Designing a nanobody against bovine lymphotoxin-alpha

The target is lymphotoxin-alpha from Bos taurus: LRGIGLTPSAAQPAHQQLPTPFTRGTLKPAAHLVGDPSTQDSLRWRANTDRAFLRHGFSLSNNSLLVPTSGLYFVYSQVVFSGRGCFPRATPTPLYLAHEVQLFSPQYPFHVPLLSAQKSVCPGPQGPWVRSVYQGAVFLLTRGDQLSTHTDGISHLLLSPSSVFFGAFAL

The starting nanobody, numbered sequentially rather than by an antibody scheme, is: QLQLVESGGGLVQAGGSLRLSCTASGSSSFMGWFRQGPGKEREFVAVILSSNGRTYYVDSVKGRFTISRDNAKNTLYLQMNSLKSEDTAVYYCAAIVINSRGITEYWGKGTRVTVSS

Here is the predicted structure of the unmutated complex.
Amino acid sequence: LRGIGLTPSAAQPAHQQLPTPFTRGTLKPAAHLVGDPSTQDSLRWRANTDRAFLRHGFSLSNNSLLVPTSGLYFVYSQVVFSGRGCFPRATPTPLYLAHEVQLFSPQYPFHVPLLSAQKSVCPGPQGPWVRSVYQGAVFLLTRGDQLSTHTDGISHLLLSPSSVFFGAFAL
Amino acid sequence: QLQLVESGGGLVQAGGSLRLSCTASGSSSFMGWFRQGPGKEREFVAVILSSNGRTYYVDSVKGRFTISRDNAKNTLYLQMNSLKSEDTAVYYCAAIVINSRGITEYWGKGTRVTVSS
Repeated sequence: LRGIGLTPSAAQPAHQQLPTPFTRGTLKPAAHLVGDPSTQDSLRWRANTDRAFLRHGFSLSNNSLLVPTSGLYFVYSQVVFSGRGCFPRATPTPLYLAHEVQLFSPQYPFHVPLLSAQKSVCPGPQGPWVRSVYQGAVFLLTRGDQLSTHTDGISHLLLSPSSVFFGAFAL
Repeated sequence: QLQLVESGGGLVQAGGSLRLSCTASGSSSFMGWFRQGPGKEREFVAVILSSNGRTYYVDSVKGRFTISRDNAKNTLYLQMNSLKSEDTAVYYCAAIVINSRGITEYWGKGTRVTVSS
């Protein structure tokens, strides 16, 4: 596409010529989101920090990644849960922690799980604890699909960019 | 190929109850019920997820229909109570597999439910 242009041409150094992008493997969509530490009762994803990005067509809307082109994607997420201990004395019940990556496709009026993991802690006495959940796999996605997450145990999240993240990239 | 066989359809009076069953020949990511009323497009009714047992319902059936699954029998159920004439449809069992090949849908042949006033 010719520039409309307001640009005078600038000479480039003689050894610098970028090819026109039309080769396989160039400019593939990619996204990496981190958790927002300022929200305590929900897990909000952010792209506007040093540790996060949206590239080559991915967008973030309604806490979901919008898939820009059909193809194979590696989809991944990690959360880390922590707590100070387990000391309720009545009939103890386990604390169930869960993290799930979900797909919302226009074909279905509900979110469907792509990746799902659970951890349990307590019922017995226990000091400070940490549980990490990392999941990733390859899926064939369609343009317009939305990727999101669901988490049980929000109050236990250890929100740091290196611990809580969610992303996908085209293969 | 995964096969699905529905049963339990029939004629029932408004306000009545009916239980649909669907037996599957194999496993899937989730199973659910869809229906197609006269002159209408097929619509979602209810789903149960294999991984955690979570259920979802279309608003028009919430509180009246209950989806459940017996994993030992690989059988999906839909308990339909307080039936209305608007529930008249062919009900289809579906099983969905999601993986690196995308979304694959398996459908039964359907079982007819007719609600008379």

Every structure and outcome here is a computed prediction, and none has been measured in an experiment.

Q: The first variant changes the binder's isoleucine 96 to phenylalanine and glutamate 105 to leucine. Ile96 rests against the target's Tyr108, and Glu105 hydrogen-bonds to it. Is predicted affinity enhanced over the starting design?

A: No, it is diminished, and the starting design stays. Both new side chains touch target Tyr108, and Phe96 also reaches target Phe110. However, the hydrogen bond is gone, and binder Ile103 and Tyr56 lose their respective holds on these rings. The added bulk may displace existing packing.

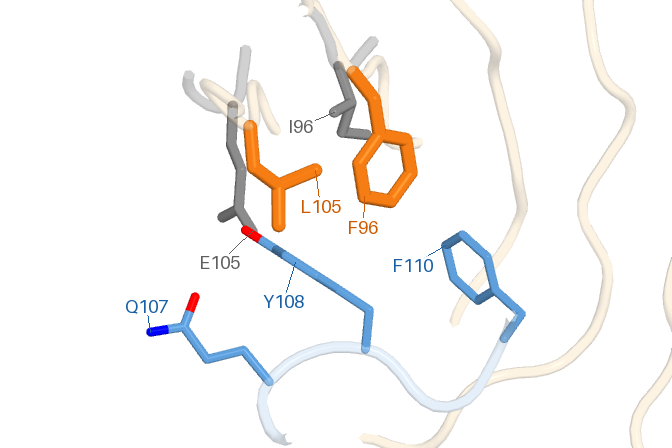
Isoleucine 96 to phenylalanine and glutamate 105 to leucine, with old side chains gray, new ones orange, and target Gln107, Tyr108 and Phe110 blue. In every panel, a dashed line is a polar contact in that particular model; some don't hold up in repeat predictions, and the text doesn't count them.

Q: Next come phenylalanine 30 to valine and arginine 54 to leucine. Phe30 lies against target Phe110 and Val112, while Arg54 forms a salt bridge with target Glu100. Would dropping this variant mean missing a better binder?

A: No, it is predicted to bind about the same and is not kept. Val30 retains both contacts. Leu54 loses the salt bridge, but binder Ser51 gains a hydrogen bond to target Glu100, which may compensate.

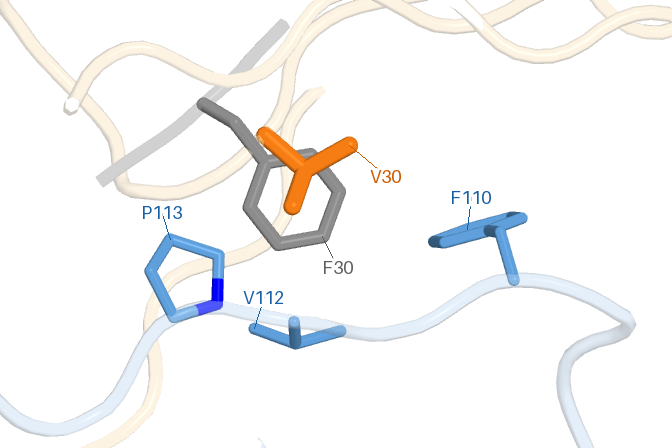
Phenylalanine 30 to valine, beside target Phe110, Val112 and Pro113.

Q: Binder Ser51 grazes target Glu100, Pro113 and Ser116, and binder Ile103 leans on target Tyr108. How would you describe the impact of serine 51 to tyrosine with isoleucine 103 to valine?

A: Strongly negative, by prediction. The nanobody can no longer be placed reliably, so there are no new contacts to interpret. A ring may be too large for the space serine occupies, though shortening residue 103 could also contribute.

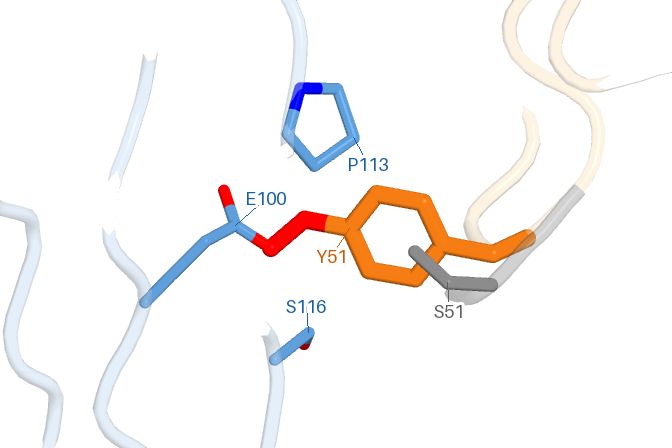
Serine 51 to tyrosine, near target Glu100, Pro113 and Ser116.

Q: Take serine 51 to lysine with isoleucine 96 to lysine. The serine lies near target Glu100, and the isoleucine meets target Tyr108. Does modelled affinity rise above that of the best design so far?

A: No, it falls sharply, and no dependable binding arrangement emerges. Lysine could in principle pair with Glu100, but it is long, and burying a charge where Ile96 sat is probably costly.

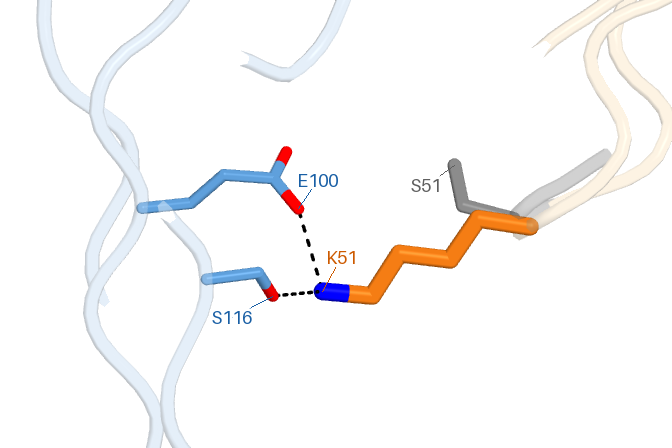
Serine 51 to lysine near target Glu100 and Ser116, with the old binder overlaid on the new pose.

Q: Another variant pairs serine 51 to phenylalanine with glutamate 105 to tryptophan, replacing the small residue near target Pro113 and the hydrogen-bond partner of target Tyr108. Would skipping it cost us a better binder?

A: No, drop it; predicted binding declines steeply, and the binder's placement is uncertain. Crowding by either large ring is a plausible cause.

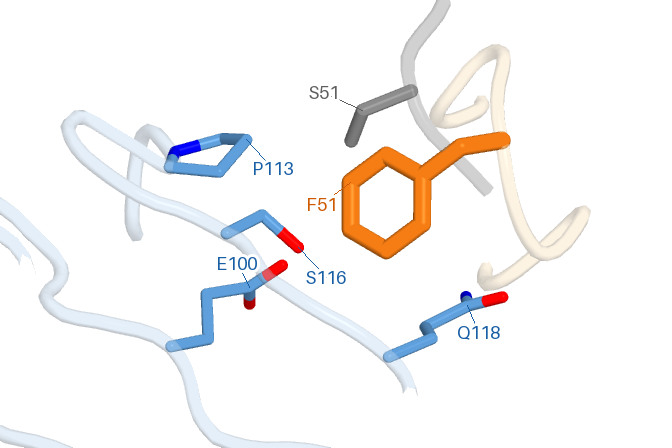
Serine 51 to phenylalanine, with target Glu100, Pro113, Ser116 and Gln118.

Q: Binder Tyr56 sits against target Phe110, while binder Gly102 just brushes target Leu140. What is the effect of tyrosine 56 to glycine with glycine 102 to valine?

A: Most likely very negative, with no convincing complex predicted. Removing the tyrosine ring presumably uncovers part of Phe110, and valine may not tolerate a backbone shape that glycine allows.

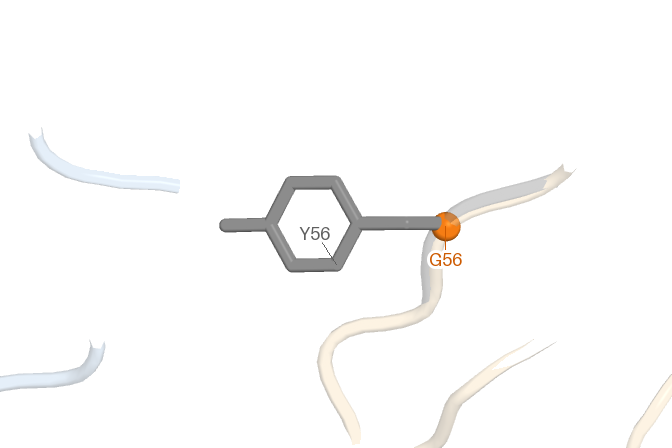
Tyrosine 56 to glycine, with the old binder overlaid on the new pose and no target residue near enough to draw.

Q: Consider serine 51 to isoleucine with arginine 101 to tryptophan. Ser51 lightly touches the target around Glu100, and Arg101 skims target Leu140. Is computed affinity enhanced?

A: No, it is diminished. Ile51 only grazes target Ser116, and Trp101 does no more with Leu140 than arginine did. Binder Ile98 gains packing, but binder Leu49 leaves target Pro113 and the Arg54 salt bridge breaks. This suggests that bulk at position 51 disturbs its neighbours.

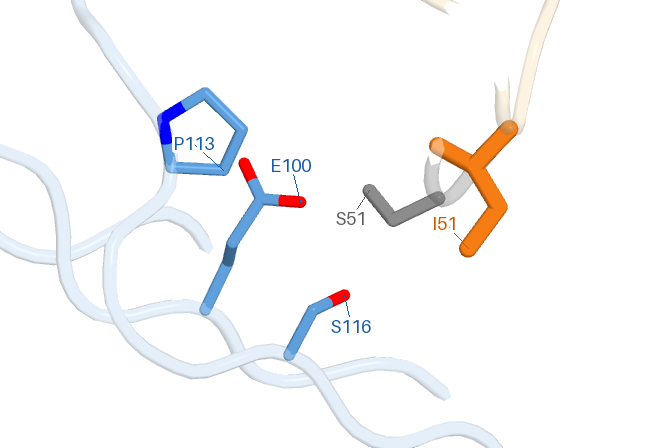
Serine 51 to isoleucine, beside target Glu100, Pro113 and Ser116.

Q: Binder Ser29 has no lasting contact with the target, whereas binder Arg54 pairs with target Glu100. If we pass over serine 29 to aspartate with arginine 54 to alanine, do we miss a better binder?

A: No, binding is expected to decline. Neither new residue holds the target, and binder Ile96 and Ser100 lose their packing. Losing the salt bridge was tolerated in the leucine variant, so that alone probably does not explain this result.

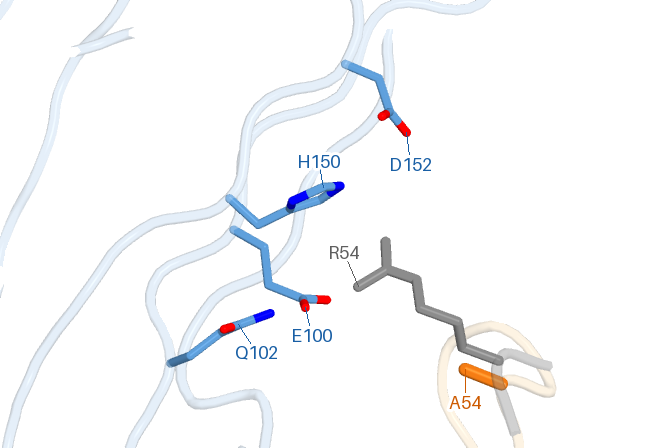
Arginine 54 to alanine, with target Glu100, Gln102, His150 and Asp152.

Q: Binder Asn52 and Glu105 hydrogen-bond to target Glu100 and Tyr108, respectively. How does binding respond to asparagine 52 to aspartate with glutamate 105 to serine?

A: Negatively, in the prediction, and the complex is too uncertain to read contacts from. Aspartate may be repelled by Glu100, to which asparagine could donate a hydrogen bond. The serine's share of the effect is unknown.

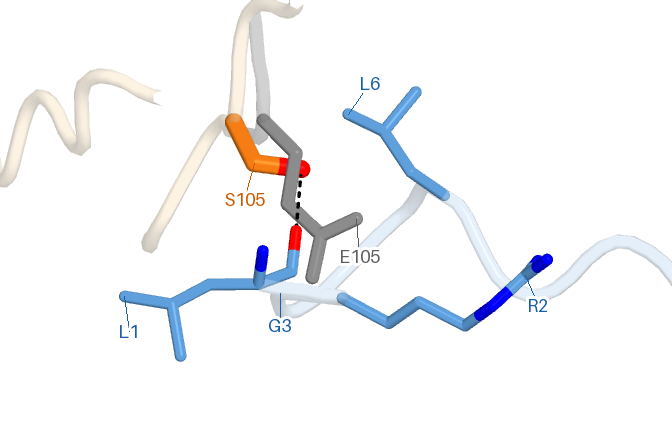
Glutamate 105 to serine near target Leu1, Arg2, Gly3 and Leu6, with the old binder overlaid on the new pose.

Q: Binder Ser100 nestles against target Val138, and Arg101 skims target Leu140. Does serine 100 to methionine with arginine 101 to isoleucine improve on the best design so far?

A: No, predicted affinity is lower. Met100 touches target Ala137 as well as Val138, but Ile101 hardly engages Leu140, and binder Ile103 comes off target Tyr108. A longer side chain may push this binder loop out of position.

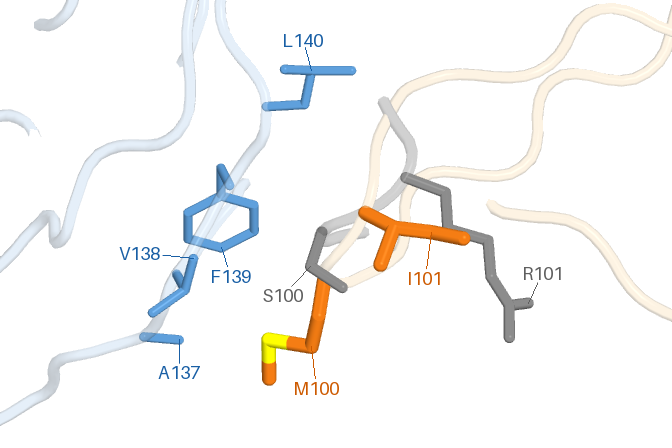
Serine 100 to methionine and arginine 101 to isoleucine, along target Ala137, Val138, Phe139 and Leu140.

Q: Now take isoleucine 98 to leucine and isoleucine 103 to leucine, where the original residues touch target Val112 and Tyr108, respectively. Would discarding this variant lose a better binder?

A: Probably not; modelled binding seems to decline. Leu98 trades Val112 for target Phe139, while binder Leu103 keeps Tyr108 and adds the target's own Leu103. Binder Phe30 moves from target Phe110 to Pro113, hinting that even a change in branching rearranges nearby packing.

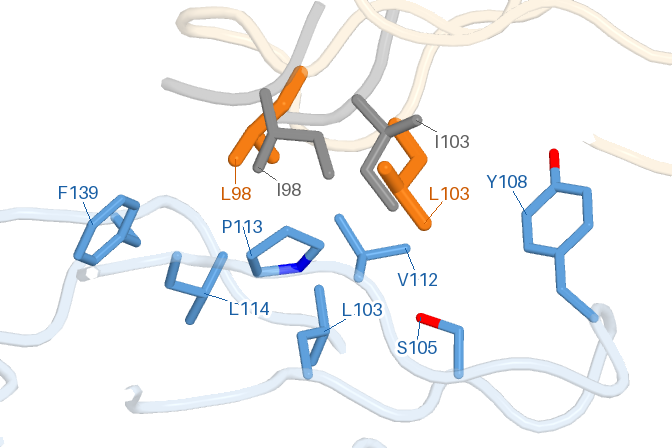
Isoleucines 98 and 103 to leucine, among target residues including Leu103, Tyr108, Val112 and Phe139.

Q: Binder Met31 makes no stable target contact, and Glu105 hydrogen-bonds to target Tyr108. What impact would you expect from methionine 31 to serine with glutamate 105 to aspartate?

A: Negligible, according to the prediction, so the starting design remains. The shorter Asp105 scarcely reaches Tyr108, while binder Leu49 picks up target Phe110. The hydrogen bond appears dispensable, at least in this combination.

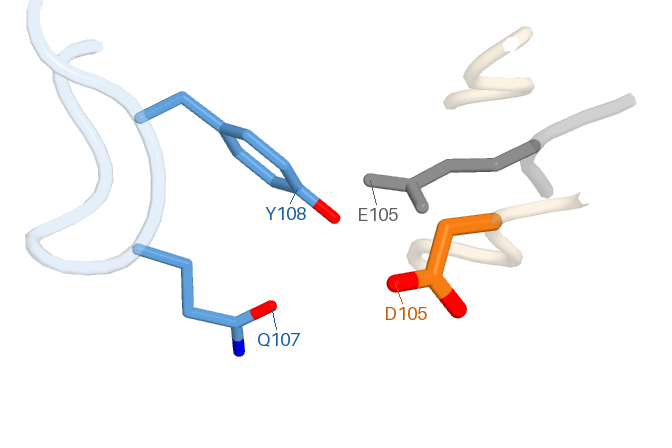
Glutamate 105 to aspartate, beside target Gln107 and Tyr108.

Q: Binder Ser100 contacts target Val138, and Gly102 lies at the edge of target Leu140. Does serine 100 to isoleucine with glycine 102 to isoleucine enhance predicted affinity?

A: No, it is greatly diminished, and no trustworthy pose is found. Although this target patch is hydrophobic, the binder loop may lack the room or flexibility for these branched side chains.

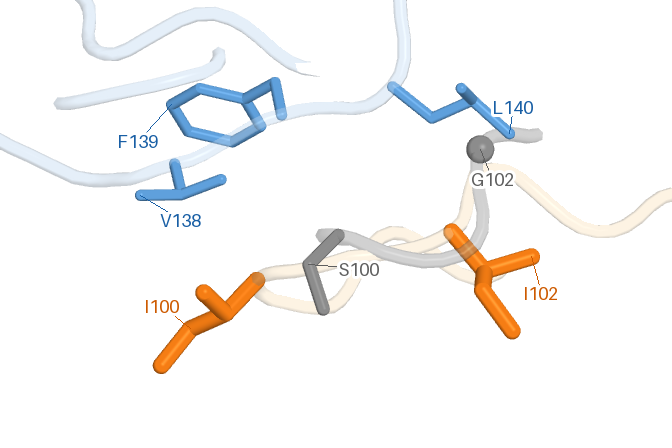
Serine 100 and glycine 102 to isoleucine, with target Val138, Phe139 and Leu140.

Q: Neither Ser29 nor Val97 of the binder touches the target consistently. Would leaving out serine 29 to threonine with valine 97 to isoleucine mean missing a better binder?

A: Yes, keep it; it is predicted to bind better and becomes the best design so far. Thr29 only brushes target Val112 and Pro113, and Ile97 has no lasting target contact, so the contacts do not explain the gain. The edits might help support the binding loops.

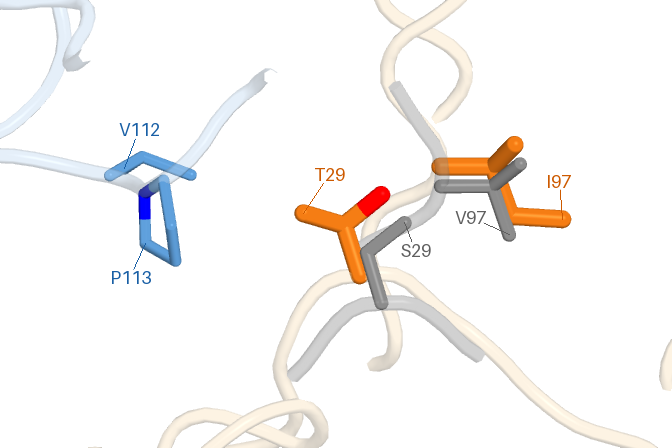
Serine 29 to threonine and valine 97 to isoleucine, with target Val112 and Pro113.

Q: In this new design, binder Leu49 rests on target Pro113, and Arg101 grazes target Leu140. How would you rate leucine 49 to isoleucine with arginine 101 to aspartate?

A: Slightly positive, by prediction, and both edits carry forward. Ile49 still meets Pro113, and Asp101 still grazes Leu140. Isoleucine may fit the proline ring a little better, but neither edit can be credited alone.

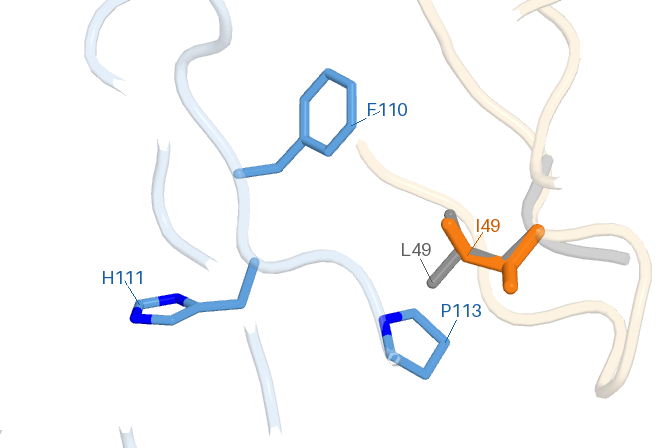
Leucine 49 to isoleucine, beside target Phe110, His111 and Pro113.

Q: Binder Asn99 forms a backbone-to-backbone hydrogen bond with target Leu140, which Asp101 lightly touches. Does asparagine 99 to aspartate with aspartate 101 to arginine show enhanced affinity over the best design so far?

A: Yes, predicted affinity is enhanced, and both edits are kept. The backbone bond and the light contact both persist, leaving the gain unexplained. Charge placement within the loop may matter.

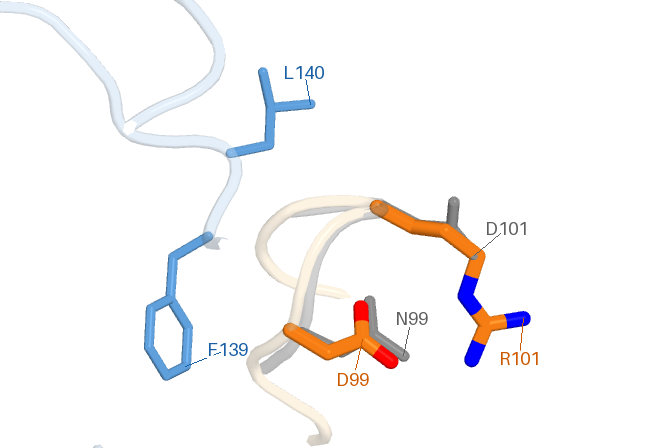
Asparagine 99 to aspartate and aspartate 101 to arginine, near target Phe139 and Leu140.

Q: Binder Thr29 skims target Val112 and Pro113, and Ser100 sits on target Val138. If we set aside threonine 29 to valine with serine 100 to leucine, do we overlook a better binder?

A: No, drop it; computed binding declines sharply and the pose shifts. Val29 settles on Pro113, but Leu100 meets target Leu6 instead of Val138. Binder Phe30, Asn52 and Ile98 lose their contacts with target Tyr108, Glu100 and Leu103, respectively. As with methionine and isoleucine, position 100 seems to suit a smaller residue.

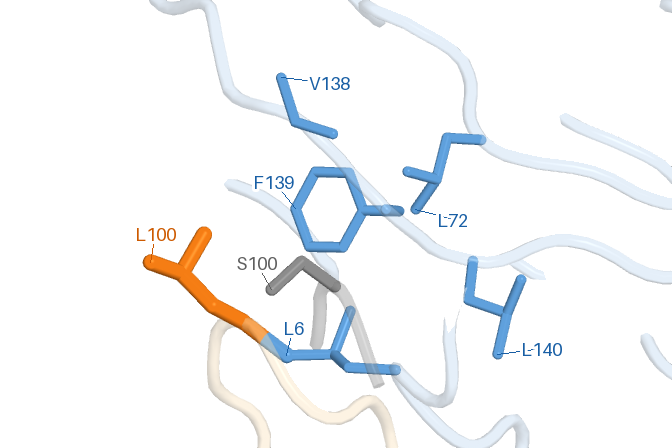
Serine 100 to leucine, with target Leu6, Leu72, Val138, Phe139 and Leu140.

The best design overall carries serine 29 to threonine, leucine 49 to isoleucine, valine 97 to isoleucine and asparagine 99 to aspartate, with Arg101 restored. It is predicted to bind far better than the start, with moderate confidence in its modelled interface.

Its sequence is: QLQLVESGGGLVQAGGSLRLSCTASGSSTFMGWFRQGPGKEREFVAVIISSNGRTYYVDSVKGRFTISRDNAKNTLYLQMNSLKSEDTAVYYCAAIIIDSRGITEYWGKGTRVTVSS

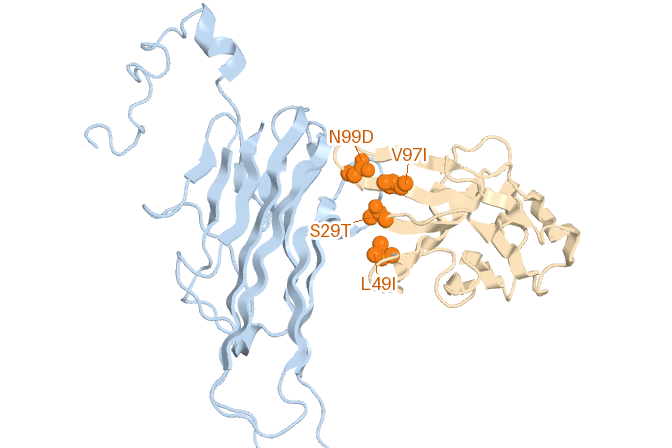
The whole final complex, with the target pale blue, the binder pale orange and side chains that differ from the start as orange spheres.

The predictions favor a binder that covers the target's Tyr108 to Pro113 stretch with aromatic and aliphatic side chains. Binder Phe30, Ile96 and Ile103 meet target Tyr108, while binder Phe30, Phe44, Val47 and Tyr56 surround target Phe110. Binder Ile49 covers target Pro113, and binder Ile98 fits against target Leu103, Val112 and Leu114.

Polar contacts complete the interface. Binder Asn52 and Arg54 offer target Glu100 a hydrogen-bond donor and a positive charge, binder Glu105 bonds to target Tyr108, and the backbone of binder Asp99 pairs with that of target Leu140. The salt bridge and the Tyr108 hydrogen bond each appear expendable in some combinations.

The predictions also favor keeping binder Ser51, Ser100 and Gly102 small, and they lean against a charge at 96, an acid at 52 or loss of the ring at 56. Because the edits came in pairs, these preferences are inferences. Overall, the predicted gains come from modest substitutions that preserve the existing contacts, while large hydrophobic additions fare poorly.